Fitting a nanobody to a DUF2188 protein from Luteimonas

An aspartate on a helix of the target meets three side chains of the starting nanobody: two arginines and a tyrosine. The target is a DUF2188 domain-containing protein from Luteimonas, and the sequence shown may be one domain of it. All structures and outcomes here are computed predictions, and none has been tested by experiment.

Target sequence: MESVHVTLRYNFQAGGWELVDDATSRVHALFHTRTAALASDIVDLLFAPRGGVLCIRGSDGCFESERRYPPALQAVAA

Starting nanobody: DVQLQASGGGSVQAGGSLRLSCVASQNIDDFNYMGWYRQVPGSQRERVALIRDDRTLYAGSVEGRFTISRDNAKNSIYLQMNNLKPEDSAVYYCRAGRINDYWGQGTQVTVSS

This is the structural model for those sequences.
Amino acid sequence: MESVHVTLRYNFQAGGWELVDDATSRVHALFHTRTAALASDIVDLLFAPRGGVLCIRGSDGCFESERRYPPALQAVAA
Amino acid sequence: DVQLQASGGGSVQAGGSLRLSCVASQNIDDFNYMGWYRQVPGSQRERVALIRDDRTLYAGSVEGRFTISRDNAKNSIYLQMNNLKPEDSAVYYCRAGRINDYWGQGTQVTVSS
């Protein structure tokens, strides 16, 4: 099953918290704070419809927690 | 500074269609995402549709009726609204997200029964 894996980590060169795709290394978004990243609408966009796992790191770069997103019900022809 | 200009609102009867446009003052590839939100007086803004690249996300109340799209050459996103219902009446706002969020001025959509 292809699910979405993203890591929320602090990037010292960018000066902010970034959402990074684990498979492609693409930086999807940058935020001033971790709280802003976790509240952002982009998180729902990244994980719909396949679901997946958001790995949340602390400011020290170490794993802190994760959020799991179930697959969303896709809109299919009625 | 980023400016977003929304247009295309108006009055229609239930079952009708409208197409909203939002033009950004810069290349829309620079944003993490863009989207449409709506607000009825006395309520918080609610998310209607989001777009990033090929990915889209819709509020359940509009799925199957509304389509968000983008045209990078015109720095624009659109919301095609079909089969409109009175409960879709609201001020519609476009939003572009980066490290900061940018909001357009609203465009009024009024759907009469």

Numbering runs sequentially along each chain, not by an antibody scheme, and residues belong to the nanobody unless marked as the target's. The aspartate is target D41, and its partners are Y37 and R47 in the framework and R95 in CDR3, the third binding loop. The other loops, CDR1 and CDR2, cover target I42 and L45 on the same helix, and all three reach the strand from target H28 to F31. Each step mutates the running best, initially this design.

Step 1. Y33 in CDR1 rests on target I42, and I99 in CDR3 lies against target L30, F31 and H32. What do Y33->L and I99->R do together?

Prediction: The modelled interface deteriorates, so the starting design stays. The variant has no reliable placement, leaving no contacts to show which mutation is responsible.

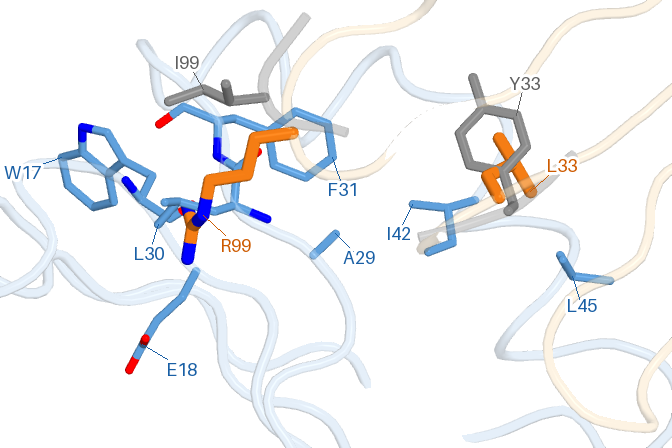
Y33->L and I99->R overlaid on the earlier pose, with old side chains gray, new ones orange, and target residues including L30, F31 and I42 blue. The close-ups each come from a single predicted structure, whose polar contacts are dashed; the description keeps to bonds found in a majority of the models.

Step 2. R52 in CDR2 hydrogen-bonds to target H28, touches target L45 and sits near the like charge of target R26. What if R52->L accompanies Y33->F, beside target I42?

Prediction: The pair comes out about level and is not kept. L52 touches target H28 and L45, F33 touches target D41 and I42, and R55 gains a salt bridge to target D21. Better charge pairing may offset the lost hydrogen bonds.

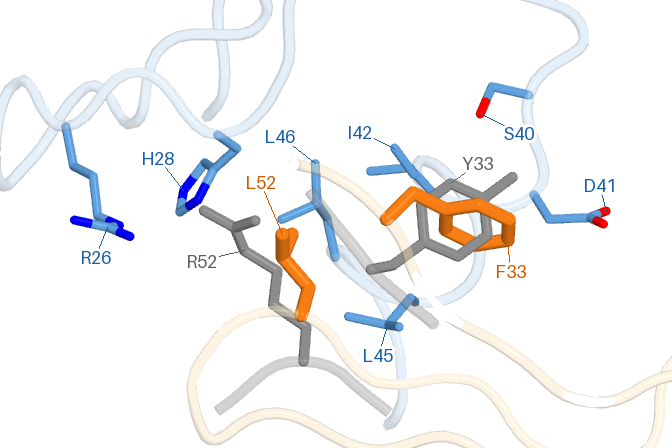
R52->L and Y33->F with target R26, H28, D41, I42 and L45.

Step 3. L57 in CDR2 leans on target D44 and L45. How does L57->K fare?

Prediction: It comes out behind and is dropped. No dependable pose emerges. Lysine could in principle pair with the aspartate, but leucine's nonpolar contact may matter more.

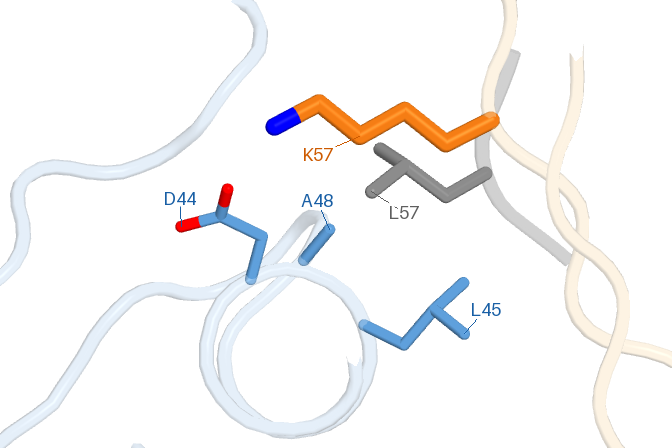
L57->K with target D44, L45 and A48.

Step 4. G97 in CDR3 has no steady contact, while R52 still meets target H28 and L45. What follows from R52->L with G97->H?

Prediction: The modelled interface improves, and this becomes the running best. L52 settles against target I42 and L45, while H97 touches target F31 and hydrogen-bonds to the backbone of target L30. A nonpolar fit on the helix and a new hold on the strand may both contribute.

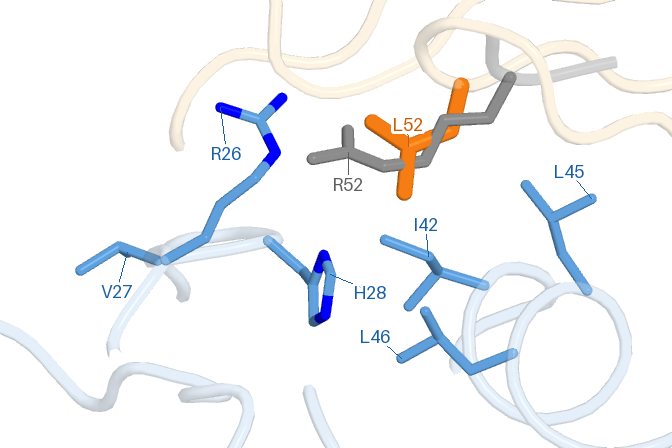
R52->L with target R26, H28, I42 and L45.

Step 5. I51 in CDR2 only grazes target L45, and I99 now touches target L30 and H32. What about I51->Y with I99->E?

Prediction: This variant falls far behind and is discarded. It cannot be placed with confidence, so the cause is uncertain. Charge beside a nonpolar patch and extra bulk within the nanobody are both plausible.

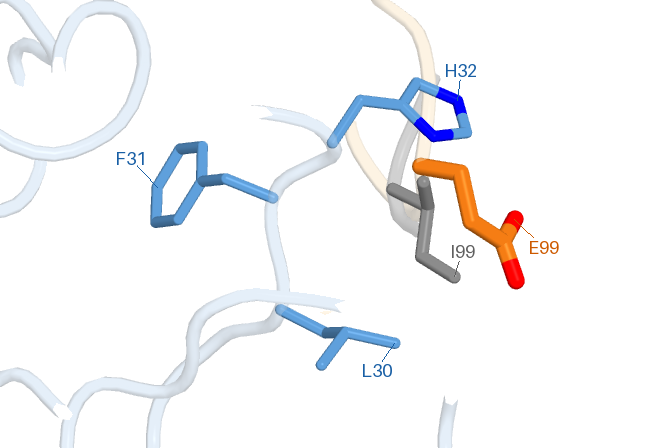
I99->E with target L30, F31 and H32.

Step 6. L52 lies on target I42 and L45. What does L52->S change?

Prediction: The modelled interface deteriorates, and leucine stays. Serine hardly reaches target L45, and H97 loses its backbone hydrogen bond. A small polar side chain probably leaves this hydrophobic surface poorly covered.

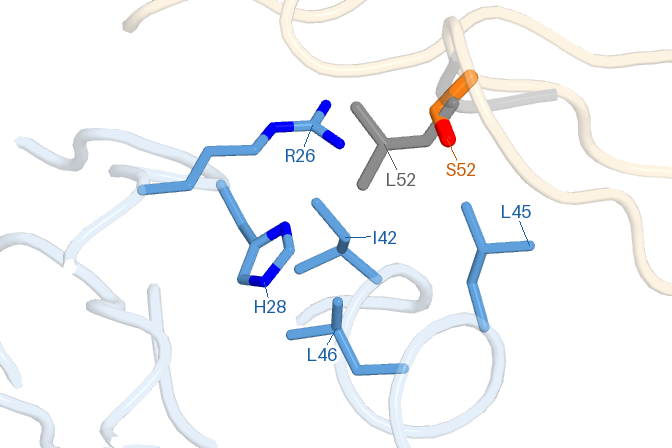
L52->S with target H28, I42 and L45.

Step 7. I99 contacts target L30 and H32. Does I99->V, which removes one carbon, make a difference?

Prediction: Valine comes out behind and is not kept. It holds on to target H32 but loses target L30, suggesting that isoleucine's extra reach is useful.

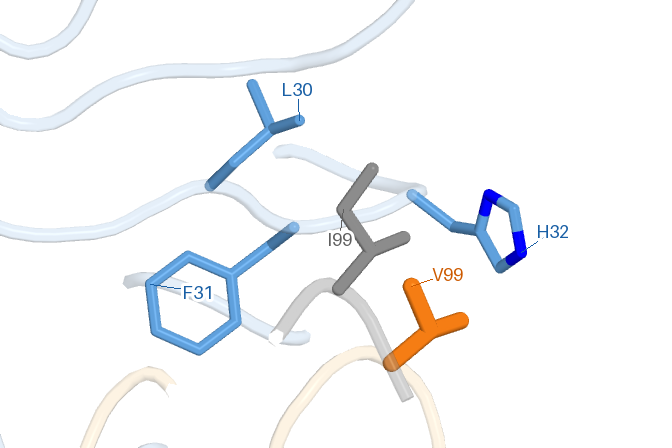
I99->V with target L30, F31 and H32.

Step 8. Y33 now hydrogen-bonds to target S40 and touches target I42, while R98 in CDR3 has no lasting contact. What comes of Y33->F with R98->N?

Prediction: The pair comes out ahead, and both mutations join the running best. F33 gives up the hydrogen bond and contacts target A29 and I42, while N98 remains unengaged. Phenylalanine may suit these nonpolar neighbours, though removing a charge from CDR3 could also help.

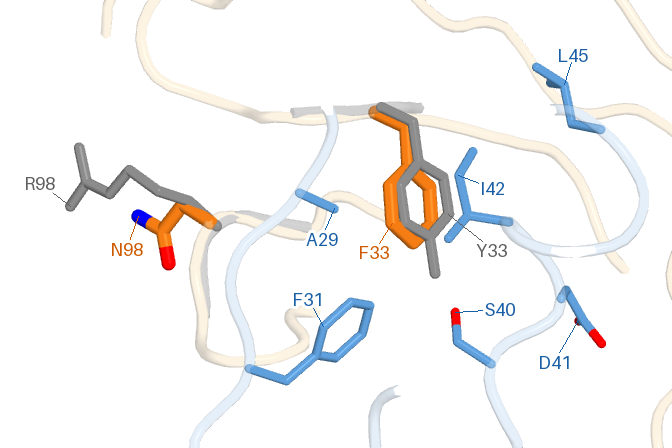
Y33->F and R98->N with target A29, S40 and I42.

Step 9. F33 touches target A29 and I42, and D53 in CDR2 forms a salt bridge with target R26. How do F33->L and D53->Q compare?

Prediction: They come out behind, leaving the running best unchanged. L33 keeps only target I42, and Q53 merely brushes target R26. Losing the ring, the charge pair or both could account for it.

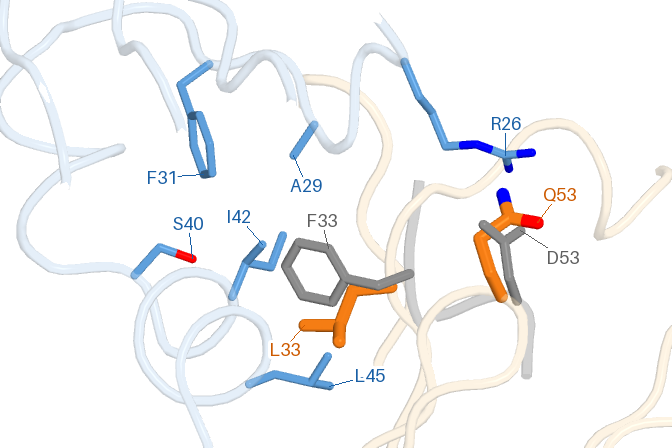
F33->L and D53->Q with target R26, A29 and I42.

Step 10. In the present running best, I99 touches target L30, F31 and H32. What does I99->V do in this setting?

Prediction: The modelled interface deteriorates sharply, so isoleucine remains. Valine touches the same residues, and its own contacts do not explain the drop. Elsewhere F33 loses target A29 and L52 loses target H28, which hints at a wider change in fit.

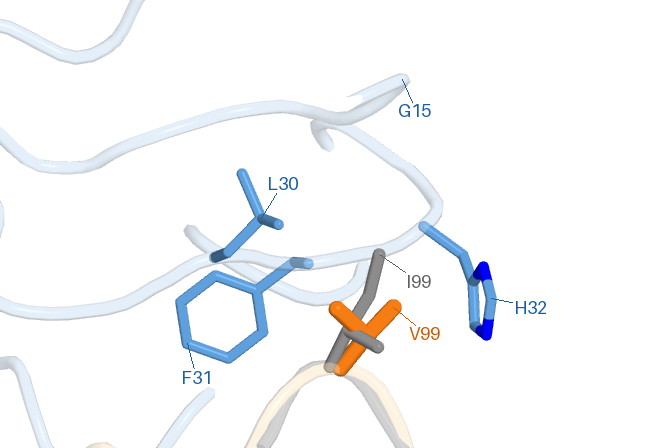
I99->V with target G15, L30, F31 and H32.

Step 11. N32 in CDR1 touches target H28 and A29 and hydrogen-bonds to the backbone of target L30. What is the effect of N32->S?

Prediction: Serine comes out ahead and is carried forward. It touches only target A29, so the gain is not explained by added contacts. A small side chain may simply sit more easily against the strand.

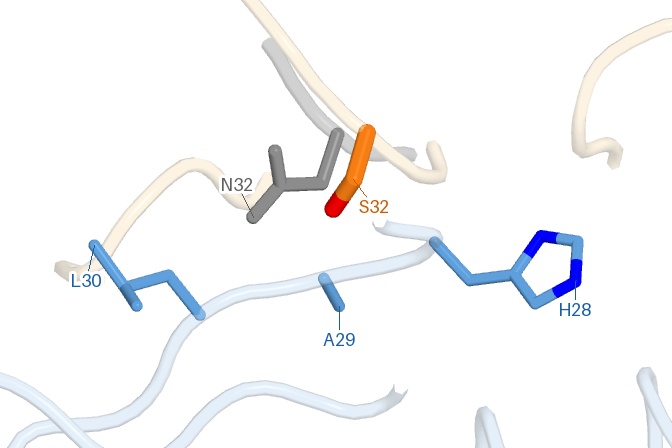
N32->S with target H28, A29 and L30.

Step 12. S32 touches target A29 alone. What happens with S32->L?

Prediction: The modelled interface deteriorates greatly, and serine stays. Leucine reaches target H28, A29 and L30, but touching more need not mean fitting better. Its bulk may crowd the strand, consistent with serine's advantage over asparagine.

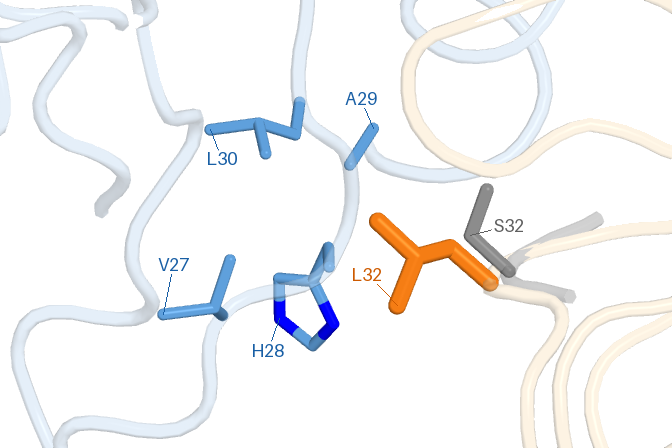
S32->L with target V27, H28, A29 and L30.

Step 13. With S32 on target A29 and D53 paired with target R26, how do S32->P and D53->E fare?

Prediction: The variant comes out behind and is set aside. E53 preserves the salt bridge, but P32 only skims target H28, and L52 loses target I42. Proline may constrain CDR1, or the longer glutamate may displace CDR2.

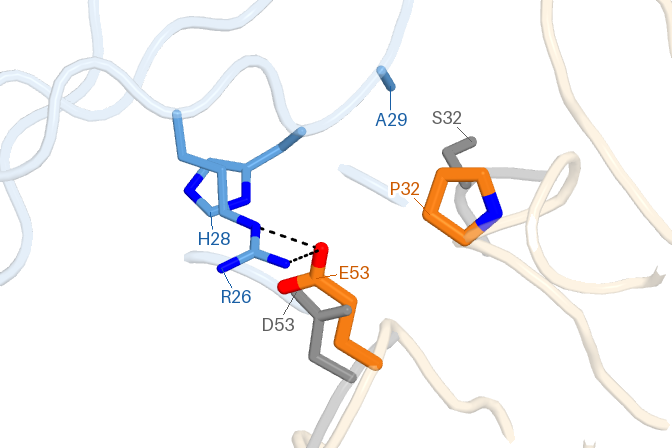
S32->P and D53->E with target R26, H28 and A29.

Step 14. I51 makes only marginal contact with target L45. What does I51->W bring?

Prediction: Tryptophan lands far behind and is rejected. It too scarcely meets the target, while L50 loses target L45 and R55 loses its salt bridge to target D21. A large ring here probably disturbs CDR2, as tyrosine may in step 5.

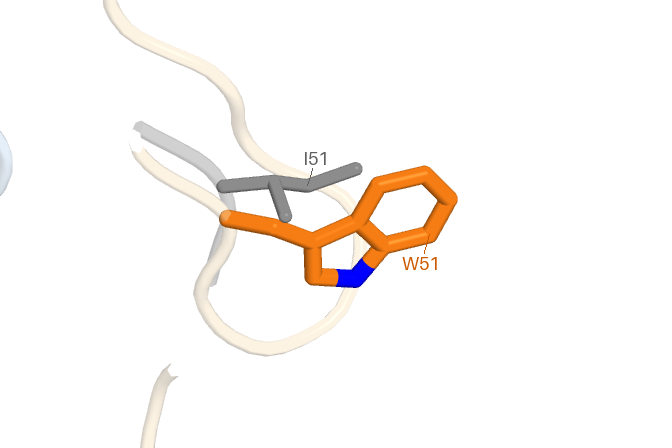
I51->W, with no target residue near enough to draw.

Step 15. L50 in CDR2 touches target D41 and L45, and R95 forms a salt bridge with target D41. Where do L50->S and R95->N lead?

Prediction: The modelled interface deteriorates markedly, and neither is kept. S50 retains only target L45, and N95 has no stable contact. Both withdraw from target D41, a likely cause, though their shares cannot be separated.

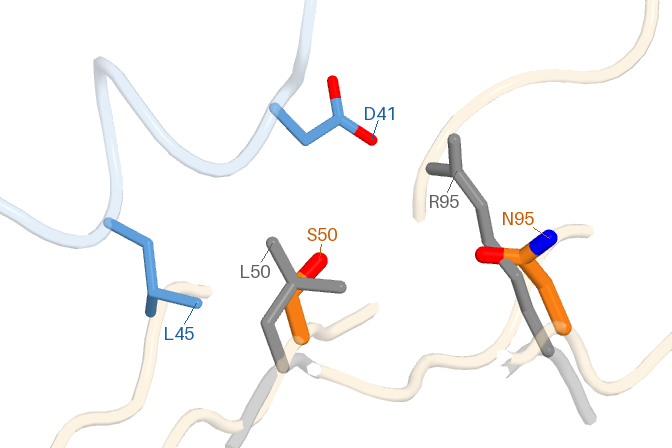
L50->S and R95->N with target D41 and L45.

Step 16. F33 rests on target I42, and T56 in CDR2 just brushes target L45. What results from F33->L with T56->P?

Prediction: This pair comes out behind and is dropped. L33 still meets target I42 and P56 makes no steady contact, but the nanobody shifts and R47 loses its salt bridge to target D44. Either mutation could cause the movement.

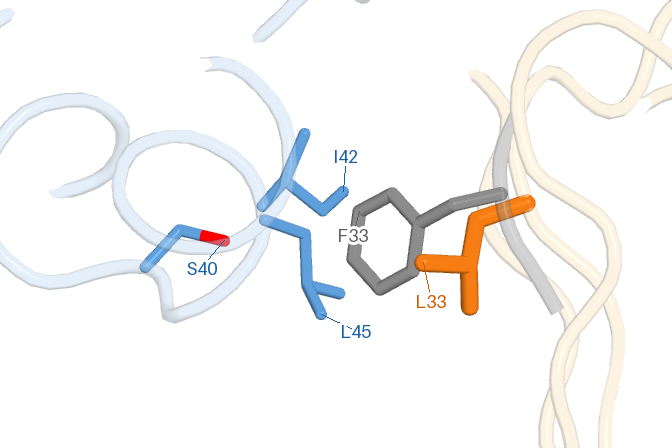
F33->L with target S40, I42 and L45.

Step 17. R55 in CDR2 pairs with target D21 near the like charge of target R50, and I99 touches target L30, F31 and H32. What about R55->P with I99->L?

Prediction: The variant trails far behind, and the running best stands. L99 keeps the same neighbours, but P55 is disengaged and R47 loses its salt bridge to target D41. The lost charge pairs may be responsible, although leucine's different shape could contribute.

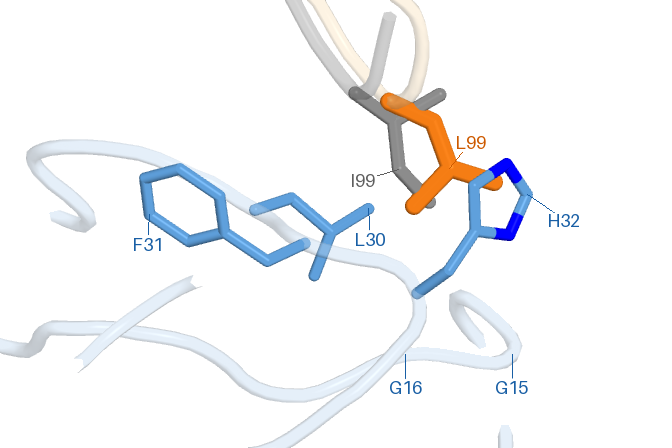
I99->L with target L30, F31 and H32.

Step 18. L50 touches target D41 and L45, while H97 touches target F31 and hydrogen-bonds to the backbone of target L30. How do L50->I and H97->L fare?

Prediction: The modelled interface deteriorates steeply, so both are discarded. I50 keeps the same partners, and L97 still meets target F31, but its side chain cannot hydrogen-bond. That loss is a plausible cause, as is the altered branching at position 50.

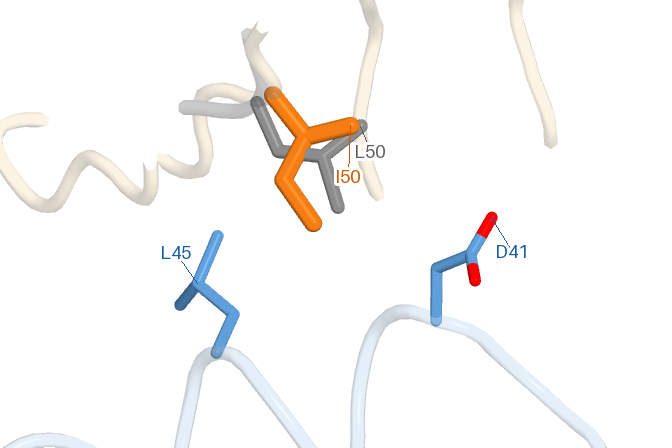
L50->I with target D41 and L45.

The overall best is the design from step 11, carrying N32->S, Y33->F, R52->L, G97->H and R98->N. It comes out far ahead of the start in the prediction, with a confidently modelled interface.

Final nanobody: DVQLQASGGGSVQAGGSLRLSCVASQNIDDFSFMGWYRQVPGSQRERVALILDDRTLYAGSVEGRFTISRDNAKNSIYLQMNNLKPEDSAVYYCRAHNINDYWGQGTQVTVSS

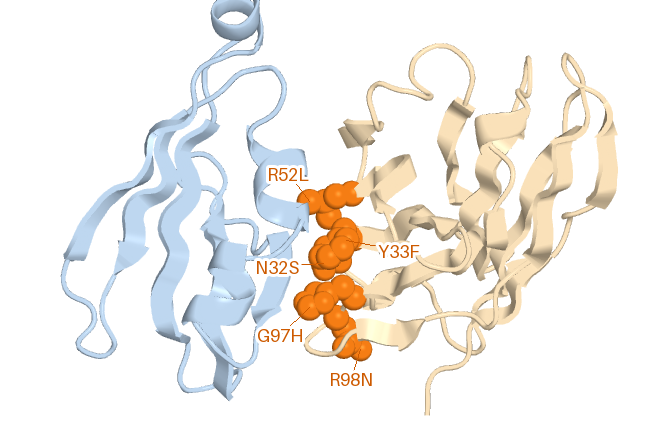
The final complex, with the target pale blue, the nanobody pale orange and side chains that differ from the start as orange spheres.

On the target's helix, the predictions favor charge pairing beside hydrophobic cover. Y37, R47 and R95 surround target D41, and R47 also pairs with target D44. An aromatic ring at 33 and leucines at 50, 52 and 57 cover target I42 and L45. Nearby, D53 and R55 supply opposite charges for target R26 and D21, respectively.

Along the strand, they favor a small serine at 32, a histidine at 97 that hydrogen-bonds to the backbone of target L30, and isoleucine at 99 against target L30, F31 and H32.

Single mutations argue against leucine at 32, tryptophan at 51, serine at 52, lysine at 57 and valine at 99. With less certainty, because the mutations come in pairs, the predictions also favor keeping the salt bridges, the ring at 33 and the histidine at 97, and avoiding charge at 99 and proline at 32, 55 or 56.